# Antibody edits against a bacterial putative pterin-4-alpha-carbinolamine dehydratase

This site asks an antibody to cover nonpolar surface while accommodating charges of both signs. On the target, a putative pterin-4-alpha-carbinolamine dehydratase from bacteria, a proline-rich loop runs between a patch of arginine and glutamate and a helix bearing an aspartate. All structures and outcomes here are computed predictions, not measurements.

Target: MSDLKNRHCEPPERFPGPMSPADRDAMLKQLHPEWNLDSDQGPISRRLRFGNFHETVGFVNAVAWIANREDHHPDLEVSYNQCVVRFTTHAVNGLTLNDFVCAARIDALLE

Starting antibody Fv: VH: QVQLVQSGAEVKKPGASVKVSCKAFGYTLTDYDLHWVRQAPGQGLEWVGWINPSSGQTRYAQKFQGRVTMTRDTSISTAYMELSRLRSDDTAVYYCARFRYVDVDGFDSWGQGTMVTVSS VL: DIQMTQSPSSVSASVGDRVTIACQASQYIDDFLNWYQQRPGKAPQLLIYAADTLQSGVPSRFSGSGSGTDFTLTINSLQPEDFATYYCQQEESLPLTFGGGTKLEIK

Predicted starting complex, target first:
């Protein structure tokens, strides 16, 4: 029921394995259209563009704040005016609810 | 319209094995996680394990590790749970249940249950 | 493992009554708590997930509340079809665990 951006990440021990394809695809449809599924097992990724490095680092710090509070962290590729955010759940070698929750919270950050 | 139909009741002796089937109707078996949950007569519910029907990957509760095997045959939309070295305290109704994350965070469809009785 | 303790184990009530069922987790589970209804001889059915969210098709006389370790299912204005056993279930960690159940009987 809860909007993804209002949900919290669950402990990784909750997930017996990666999310099944129908749930994964339905979750992806709830995110900003720029989120991509890089392979069937993830990660999910989004490229963000900014006007300068200060904006880029500001975004990186905001992402870090979300990730630290949810205890679920992305891989980041940071350039002076771009950031690629990638979420996966290493404990299950695939995607869990947590990847989509964090992606949705990042989407809300940019609204 | 979504329905999980399980195989019929079984009576077994201690030490034997049982294999329960769970056939999916109204949805594609490989789209969602499937779990097995049991209920001893007059008792509460106990989680047995999980299968990803797409990959065949499984995870079992520790107390069943080494005695339970969960499989599926996607060509006939059917999942299976096999429990070996049966003992009298395995007497229970065994349910398969579909788990969904989207619009639900829980078991949104259950099979009718399969009674397994273990008696000498 | 997370232990789920339900109280009372049974309750007798009349049609039209308000009934409250409690569930306590042995450790913090946030709002990762579901409620199921099981009628005699039938499989359980999901009523409430995420502690307070009604499953589609569940009457509004059912409500859930709580977070952390203490949770409550409330049934307002009991109907004849509500006489069943109710289970809470946690989704914080594996193994998934259920409360011992609360049997609701007609008075």

HC and LC mark the antibody's heavy and light chains, and numbering is sequential along each chain.

## HC p.Gln57Glu + LC p.Glu91Leu

Binding is modelled for HC p.Gln57Glu + LC p.Glu91Leu, and the pair hurts it. In the starting design, LC Glu91 forms a salt bridge with target Arg14 but sits near the like charge of target Glu10, while HC Gln57 grazes target Pro18. Leucine cannot keep the bridge, though the variant has no reliable pose to show whether that is the cause.

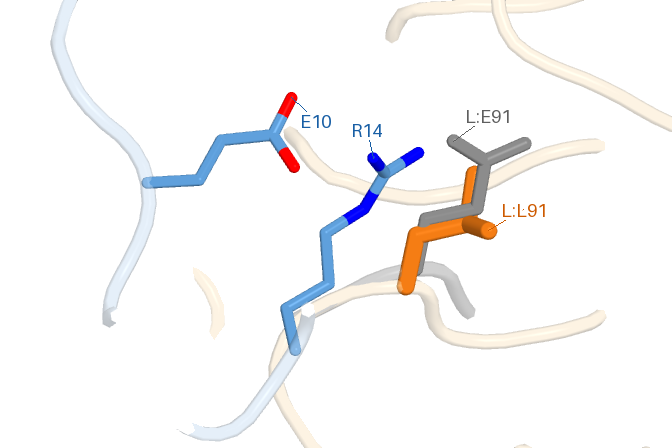
LC p.Glu91Leu is shown with the old side chain in gray, the new one in orange, and target Glu10 and Arg14 in blue. Throughout, dashed lines are the polar contacts of just the one model drawn; the discussion ignores those that don't recur across predictions.

## HC p.Asp31Gly + LC p.Tyr49Phe

In this binder, HC p.Asp31Gly + LC p.Tyr49Phe sharply reduces predicted binding. HC Asp31 in CDR-H1 rests against target Ala22, their backbones hydrogen-bonded, and framework residue LC Tyr49 bonds to the backbone of target Met1. The variant cannot be placed with confidence. Glycine may loosen the loop, and phenylalanine lacks the bonding hydroxyl.

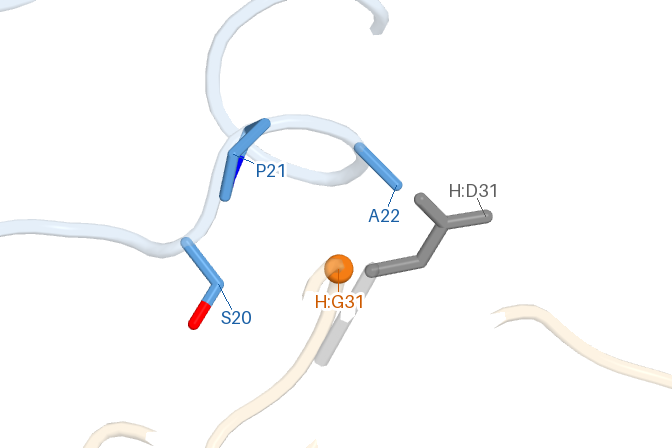
HC p.Asp31Gly is overlaid on the earlier pose beside target Ser20, Pro21 and Ala22.

## HC p.Asp31Ile + HC p.Val102Phe

After HC p.Asp31Ile + HC p.Val102Phe, predicted affinity is much lower. HC Val102 in CDR-H3 fits against Asp23, Ala26 and Met27 of the target helix. Phenylalanine may be too large there, and isoleucine may disturb the CDR-H1 contact with target Ala22, but no dependable pose confirms either idea.

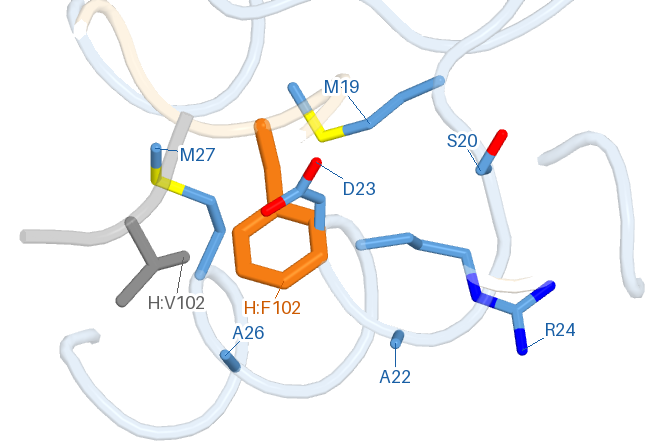
HC p.Val102Phe is overlaid on the earlier pose near target Asp23, Ala26 and Met27.

## HC p.Asp31Met + HC p.Arg59Val

The variant carrying HC p.Asp31Met + HC p.Arg59Val is predicted to bind far less well than the best design so far, still the starting one. Valine cannot reproduce the side-chain hydrogen bond from HC Arg59 in CDR-H2 to the backbone of target Pro16. Methionine also replaces the short aspartate beside target Ala22. With the pose uncertain, either edit could be responsible.

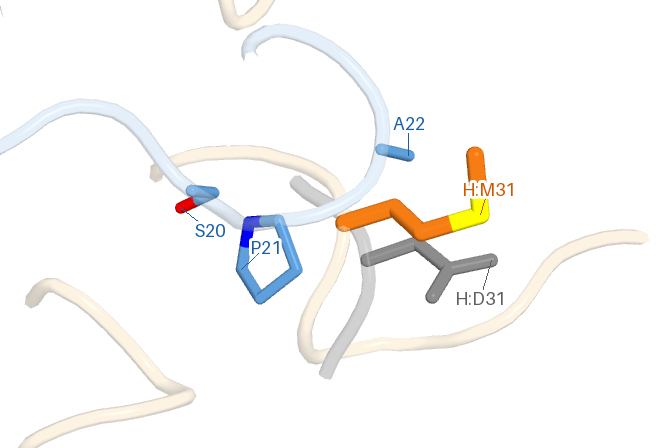
HC p.Asp31Met is overlaid on the earlier pose beside target Ser20, Pro21 and Ala22.

## HC p.Tyr32Arg + HC p.Ser54Val

Binding is computed for HC p.Tyr32Arg + HC p.Ser54Val, which hurts it badly. The HC Tyr32 ring lies against target Ala22 and Asp23, and HC Ser54 meets target Pro21. Although arginine could in principle pair with the aspartate, no convincing complex emerges. Losing the ring or crowding the proline may be the reason.

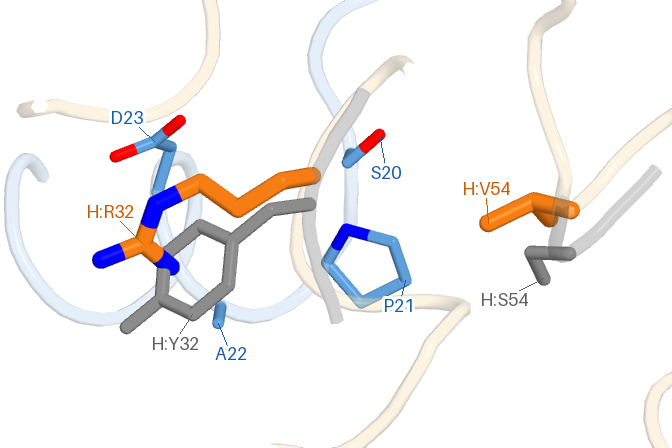
HC p.Tyr32Arg + HC p.Ser54Val is overlaid on the earlier pose along target Ser20 to Asp23.

## HC p.Tyr101Leu + LC p.Glu92Asp

In this binder, HC p.Tyr101Leu + LC p.Glu92Asp greatly reduces expected binding. HC Tyr101 in CDR-H3 contacts target Met19, Asp23 and Leu97, and LC Glu92 touches target Pro11. The shorter replacements may not reach these surfaces, although their placement is unresolved.

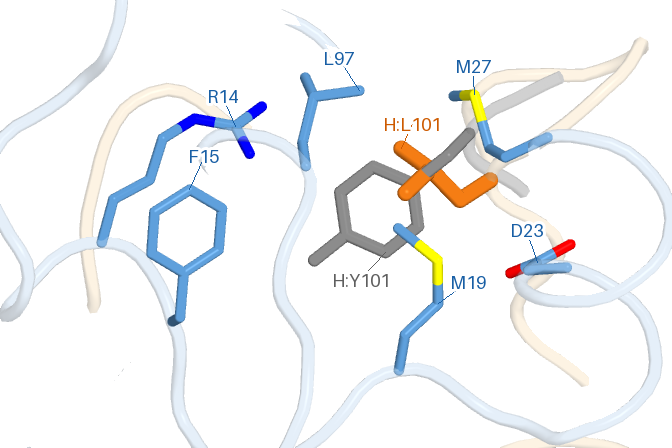
HC p.Tyr101Leu is shown with target Met19, Asp23, Met27 and Leu97.

## HC p.Tyr32Met + HC p.Gln57Tyr

After HC p.Tyr32Met + HC p.Gln57Tyr, computed affinity is far lower. The variant gives up the ring against target Ala22 and Asp23, adds bulk near target Pro18, and has no trustworthy pose. Together with the arginine variant, this suggests that HC position 32 prefers its ring, though neither isolates that edit.

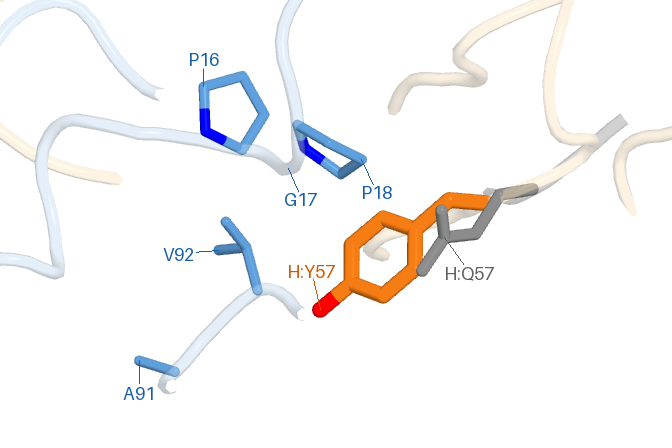
HC p.Gln57Tyr is shown with target Pro16, Gly17 and Pro18.

## LC p.Phe32Tyr + LC p.Leu96Trp

The variant carrying LC p.Phe32Tyr + LC p.Leu96Trp outperforms the starting design in predicted binding. In CDR-L1, LC Phe32 only leans on target Glu10. Tyrosine keeps that contact, reaches target Arg14, and hydrogen-bonds to target Arg7 and Glu10. A hydroxyl that both donates and accepts plausibly suits this mixed patch.

In CDR-L3, LC Trp96 lies against target Pro16, whereas the leucine met target Arg14, and aromatic faces generally pair well with proline. HC Asp105 also gains a salt bridge to target Arg14, while LC Glu92 leaves target Pro11. Both edits are carried forward.

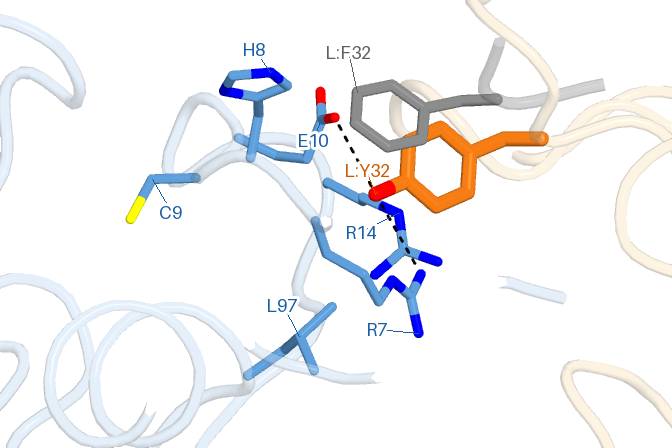
LC p.Phe32Tyr is shown with target Arg7, Glu10 and Arg14.

## HC p.Arg100Leu + HC p.Tyr101Asn

Binding is modelled for HC p.Arg100Leu + HC p.Tyr101Asn, which hurts it severely. In the best design so far, HC Arg100 only brushes target Asp23, but HC Tyr101 covers target Phe15, Met19 and Asp23. The variant yields no reliable complex. Trading that broad ring for a small polar amide seems the likelier cause, in line with the earlier leucine at HC position 101.

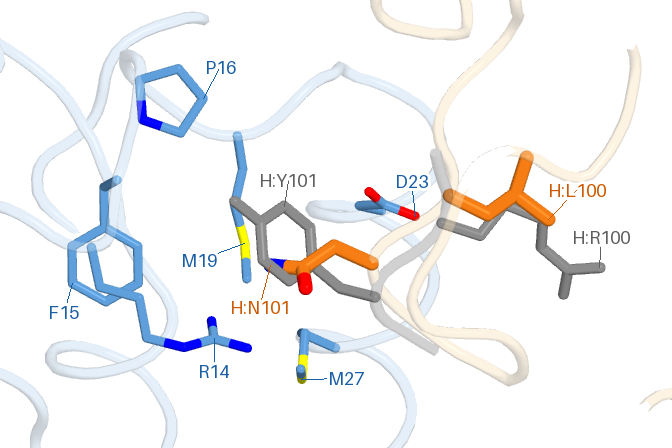
HC p.Arg100Leu + HC p.Tyr101Asn is shown with target Phe15, Met19 and Asp23.

## HC p.Ser54Arg + HC p.Arg59Thr

In this binder, HC p.Ser54Arg + HC p.Arg59Thr strongly reduces predicted binding. Arginine may crowd target Pro21 where serine fitted, and threonine is probably too short to bond to the backbone of target Pro16. Both readings rest on the old contacts, since the new pose is uncertain.

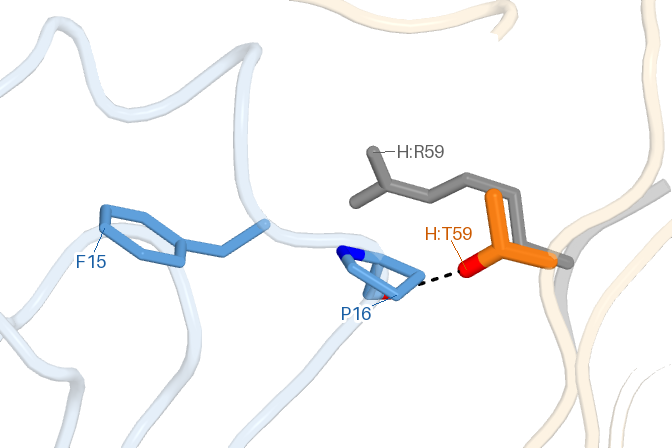
HC p.Arg59Thr is shown with target Phe15 and Pro16.

## HC p.Asn52Tyr + LC p.Glu91Gln

After HC p.Asn52Tyr + LC p.Glu91Gln, predicted affinity is much higher. HC Asn52 in CDR-H2 hardly reaches the target loop, whereas tyrosine lies along target Pro18 to Pro21 and bonds to the backbone of target Met19. LC Gln91 gives up the salt bridge and backbone hydrogen bond with target Arg14, so these appear dispensable here.

Elsewhere, HC Tyr101 gains a hydrogen bond to target Arg7 and contact with target Met27. Bonding to target Ser20 passes from HC Asp33 to the HC Asp31 backbone, and HC Ser54 leaves target Pro21. Fuller loop coverage may explain the gain, but the edits are not tested apart. Both are carried forward.

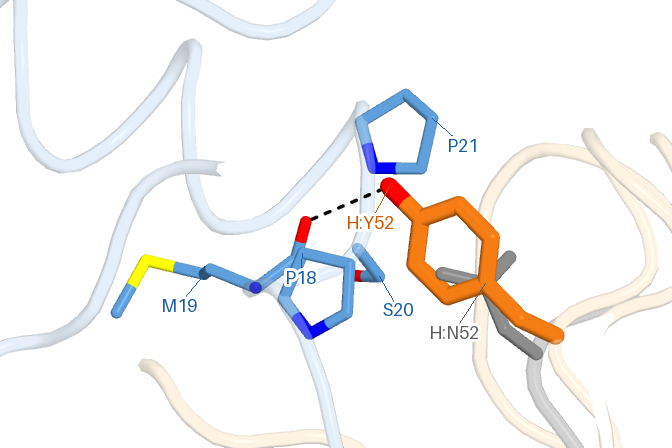
HC p.Asn52Tyr is shown with target Pro18, Met19, Ser20 and Pro21.

## HC p.Asp33Gly + LC p.Tyr32Phe

The variant carrying HC p.Asp33Gly + LC p.Tyr32Phe falls far below the best design so far in modelled binding. LC Phe32 still touches target Glu10 and Arg14 but loses the hydrogen bond to the glutamate, and HC Tyr101 loses its bond to target Arg7. This supports a role for the hydroxyl. HC position 33 makes little contact before or after, but glycine could also loosen CDR-H1.

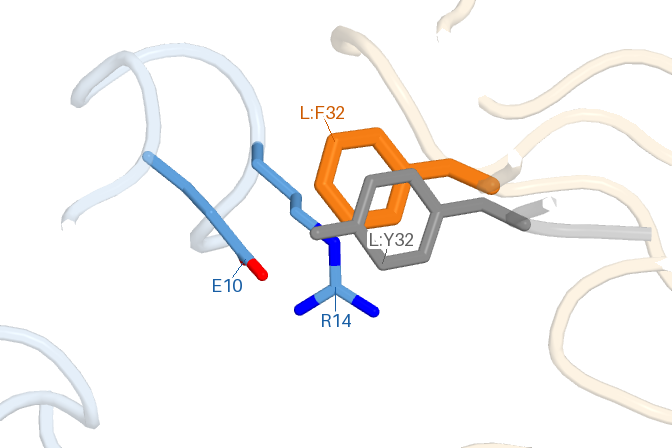
LC p.Tyr32Phe is shown with target Glu10 and Arg14.

## HC p.Tyr52Met + HC p.Arg100Val

Binding is computed for HC p.Tyr52Met + HC p.Arg100Val, and the pair helps it. Of the tyrosine's contacts, HC Met52 keeps only target Pro18, while HC Ser54 regains target Pro21. HC Val100, like the arginine, scarcely meets target Asp23. The contacts do not readily explain the improvement. Both edits are carried forward.

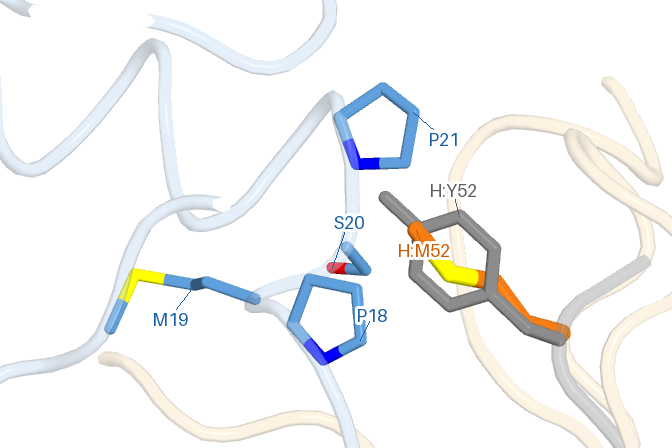
HC p.Tyr52Met is shown with target Pro18, Met19, Ser20 and Pro21.

## HC p.Val100Thr + LC p.Glu92Arg

In this binder, HC p.Val100Thr + LC p.Glu92Arg reduces predicted binding. Both positions go from marginal contact to polar pairing: HC Thr100 hydrogen-bonds to target Asp23, and LC Arg92 forms a salt bridge with target Glu10. However, HC Tyr101 trades target Arg7 and Met27 for target Phe15, and bonding to target Ser20 returns to HC Asp33. These shifts, or the cost of stripping water from polar groups, may outweigh the new bonds.

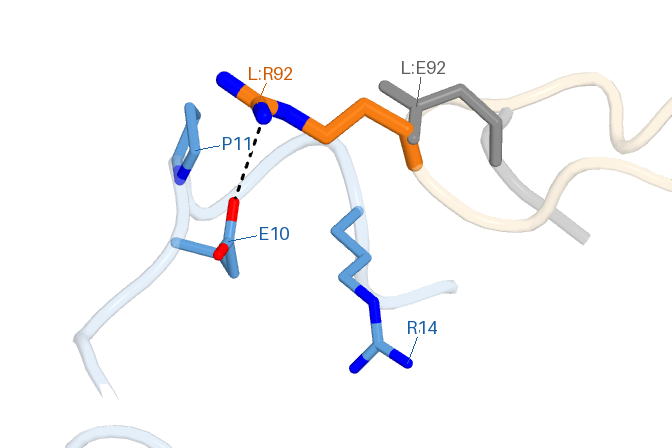
LC p.Glu92Arg is shown with target Glu10, Pro11 and Arg14.

## HC p.Arg59Val + HC p.Asp105Gln

After HC p.Arg59Val + HC p.Asp105Gln, expected affinity is much lower. HC Val59 only skims target Pro16, losing the arginine's bond to its backbone. HC position 105 exchanges a faint contact with target Arg14 for one with target Met1, and HC Tyr101 leaves target Leu97. The lost bond fits the other variants at HC position 59, though removing a negative charge near target Arg14 may also matter.

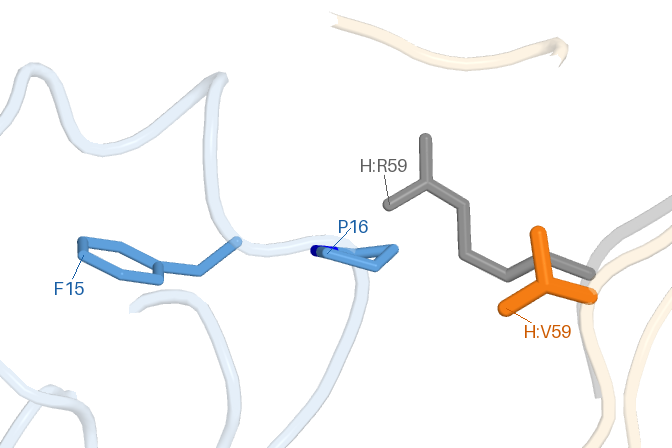
HC p.Arg59Val is shown with target Phe15 and Pro16.

## The resulting design and what the target wants

The best design overall carries HC p.Asn52Met + HC p.Arg100Val + LC p.Phe32Tyr + LC p.Glu91Gln + LC p.Leu96Trp. Its interface is confidently modelled, and its predicted binding is far better than that of the starting design.

Final antibody Fv: VH: QVQLVQSGAEVKKPGASVKVSCKAFGYTLTDYDLHWVRQAPGQGLEWVGWIMPSSGQTRYAQKFQGRVTMTRDTSISTAYMELSRLRSDDTAVYYCARFVYVDVDGFDSWGQGTMVTVSS VL: DIQMTQSPSSVSASVGDRVTIACQASQYIDDYLNWYQQRPGKAPQLLIYAADTLQSGVPSRFSGSGSGTDFTLTINSLQPEDFATYYCQQQESLPWTFGGGTKLEIK

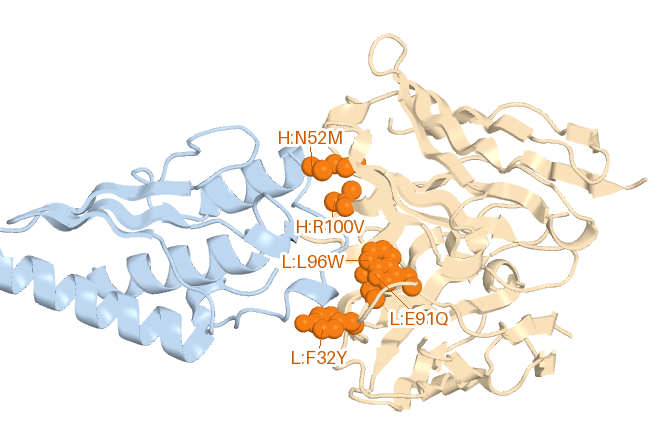
The whole final complex is shown with the target in pale blue, the binder in pale orange, and side chains that differ from the start as orange spheres.

Because every variant pairs two edits, single-position preferences are inferences. On the target helix, the predictions favor keeping HC Asp31, aromatic rings at HC Tyr32 and HC Tyr101, and a compact HC Val102. Along the proline-rich loop, they favor tryptophan at LC position 96 alongside the unedited HC Trp50, methionine or tyrosine over asparagine at HC position 52, a small HC Ser54, and the long hydrogen-bond donor HC Arg59. At the charged patch, they favor the hydroxyl of LC Tyr32 and accept neutral, polar LC Gln91. Valine serves at the peripheral HC position 100.

The predictions argue against shortening HC Arg59, replacing the tyrosines on the helix, putting glycine at HC position 31 or 33, and adding bulk at HC position 54 or 102. They also caution against gaining a salt bridge at the expense of existing contacts.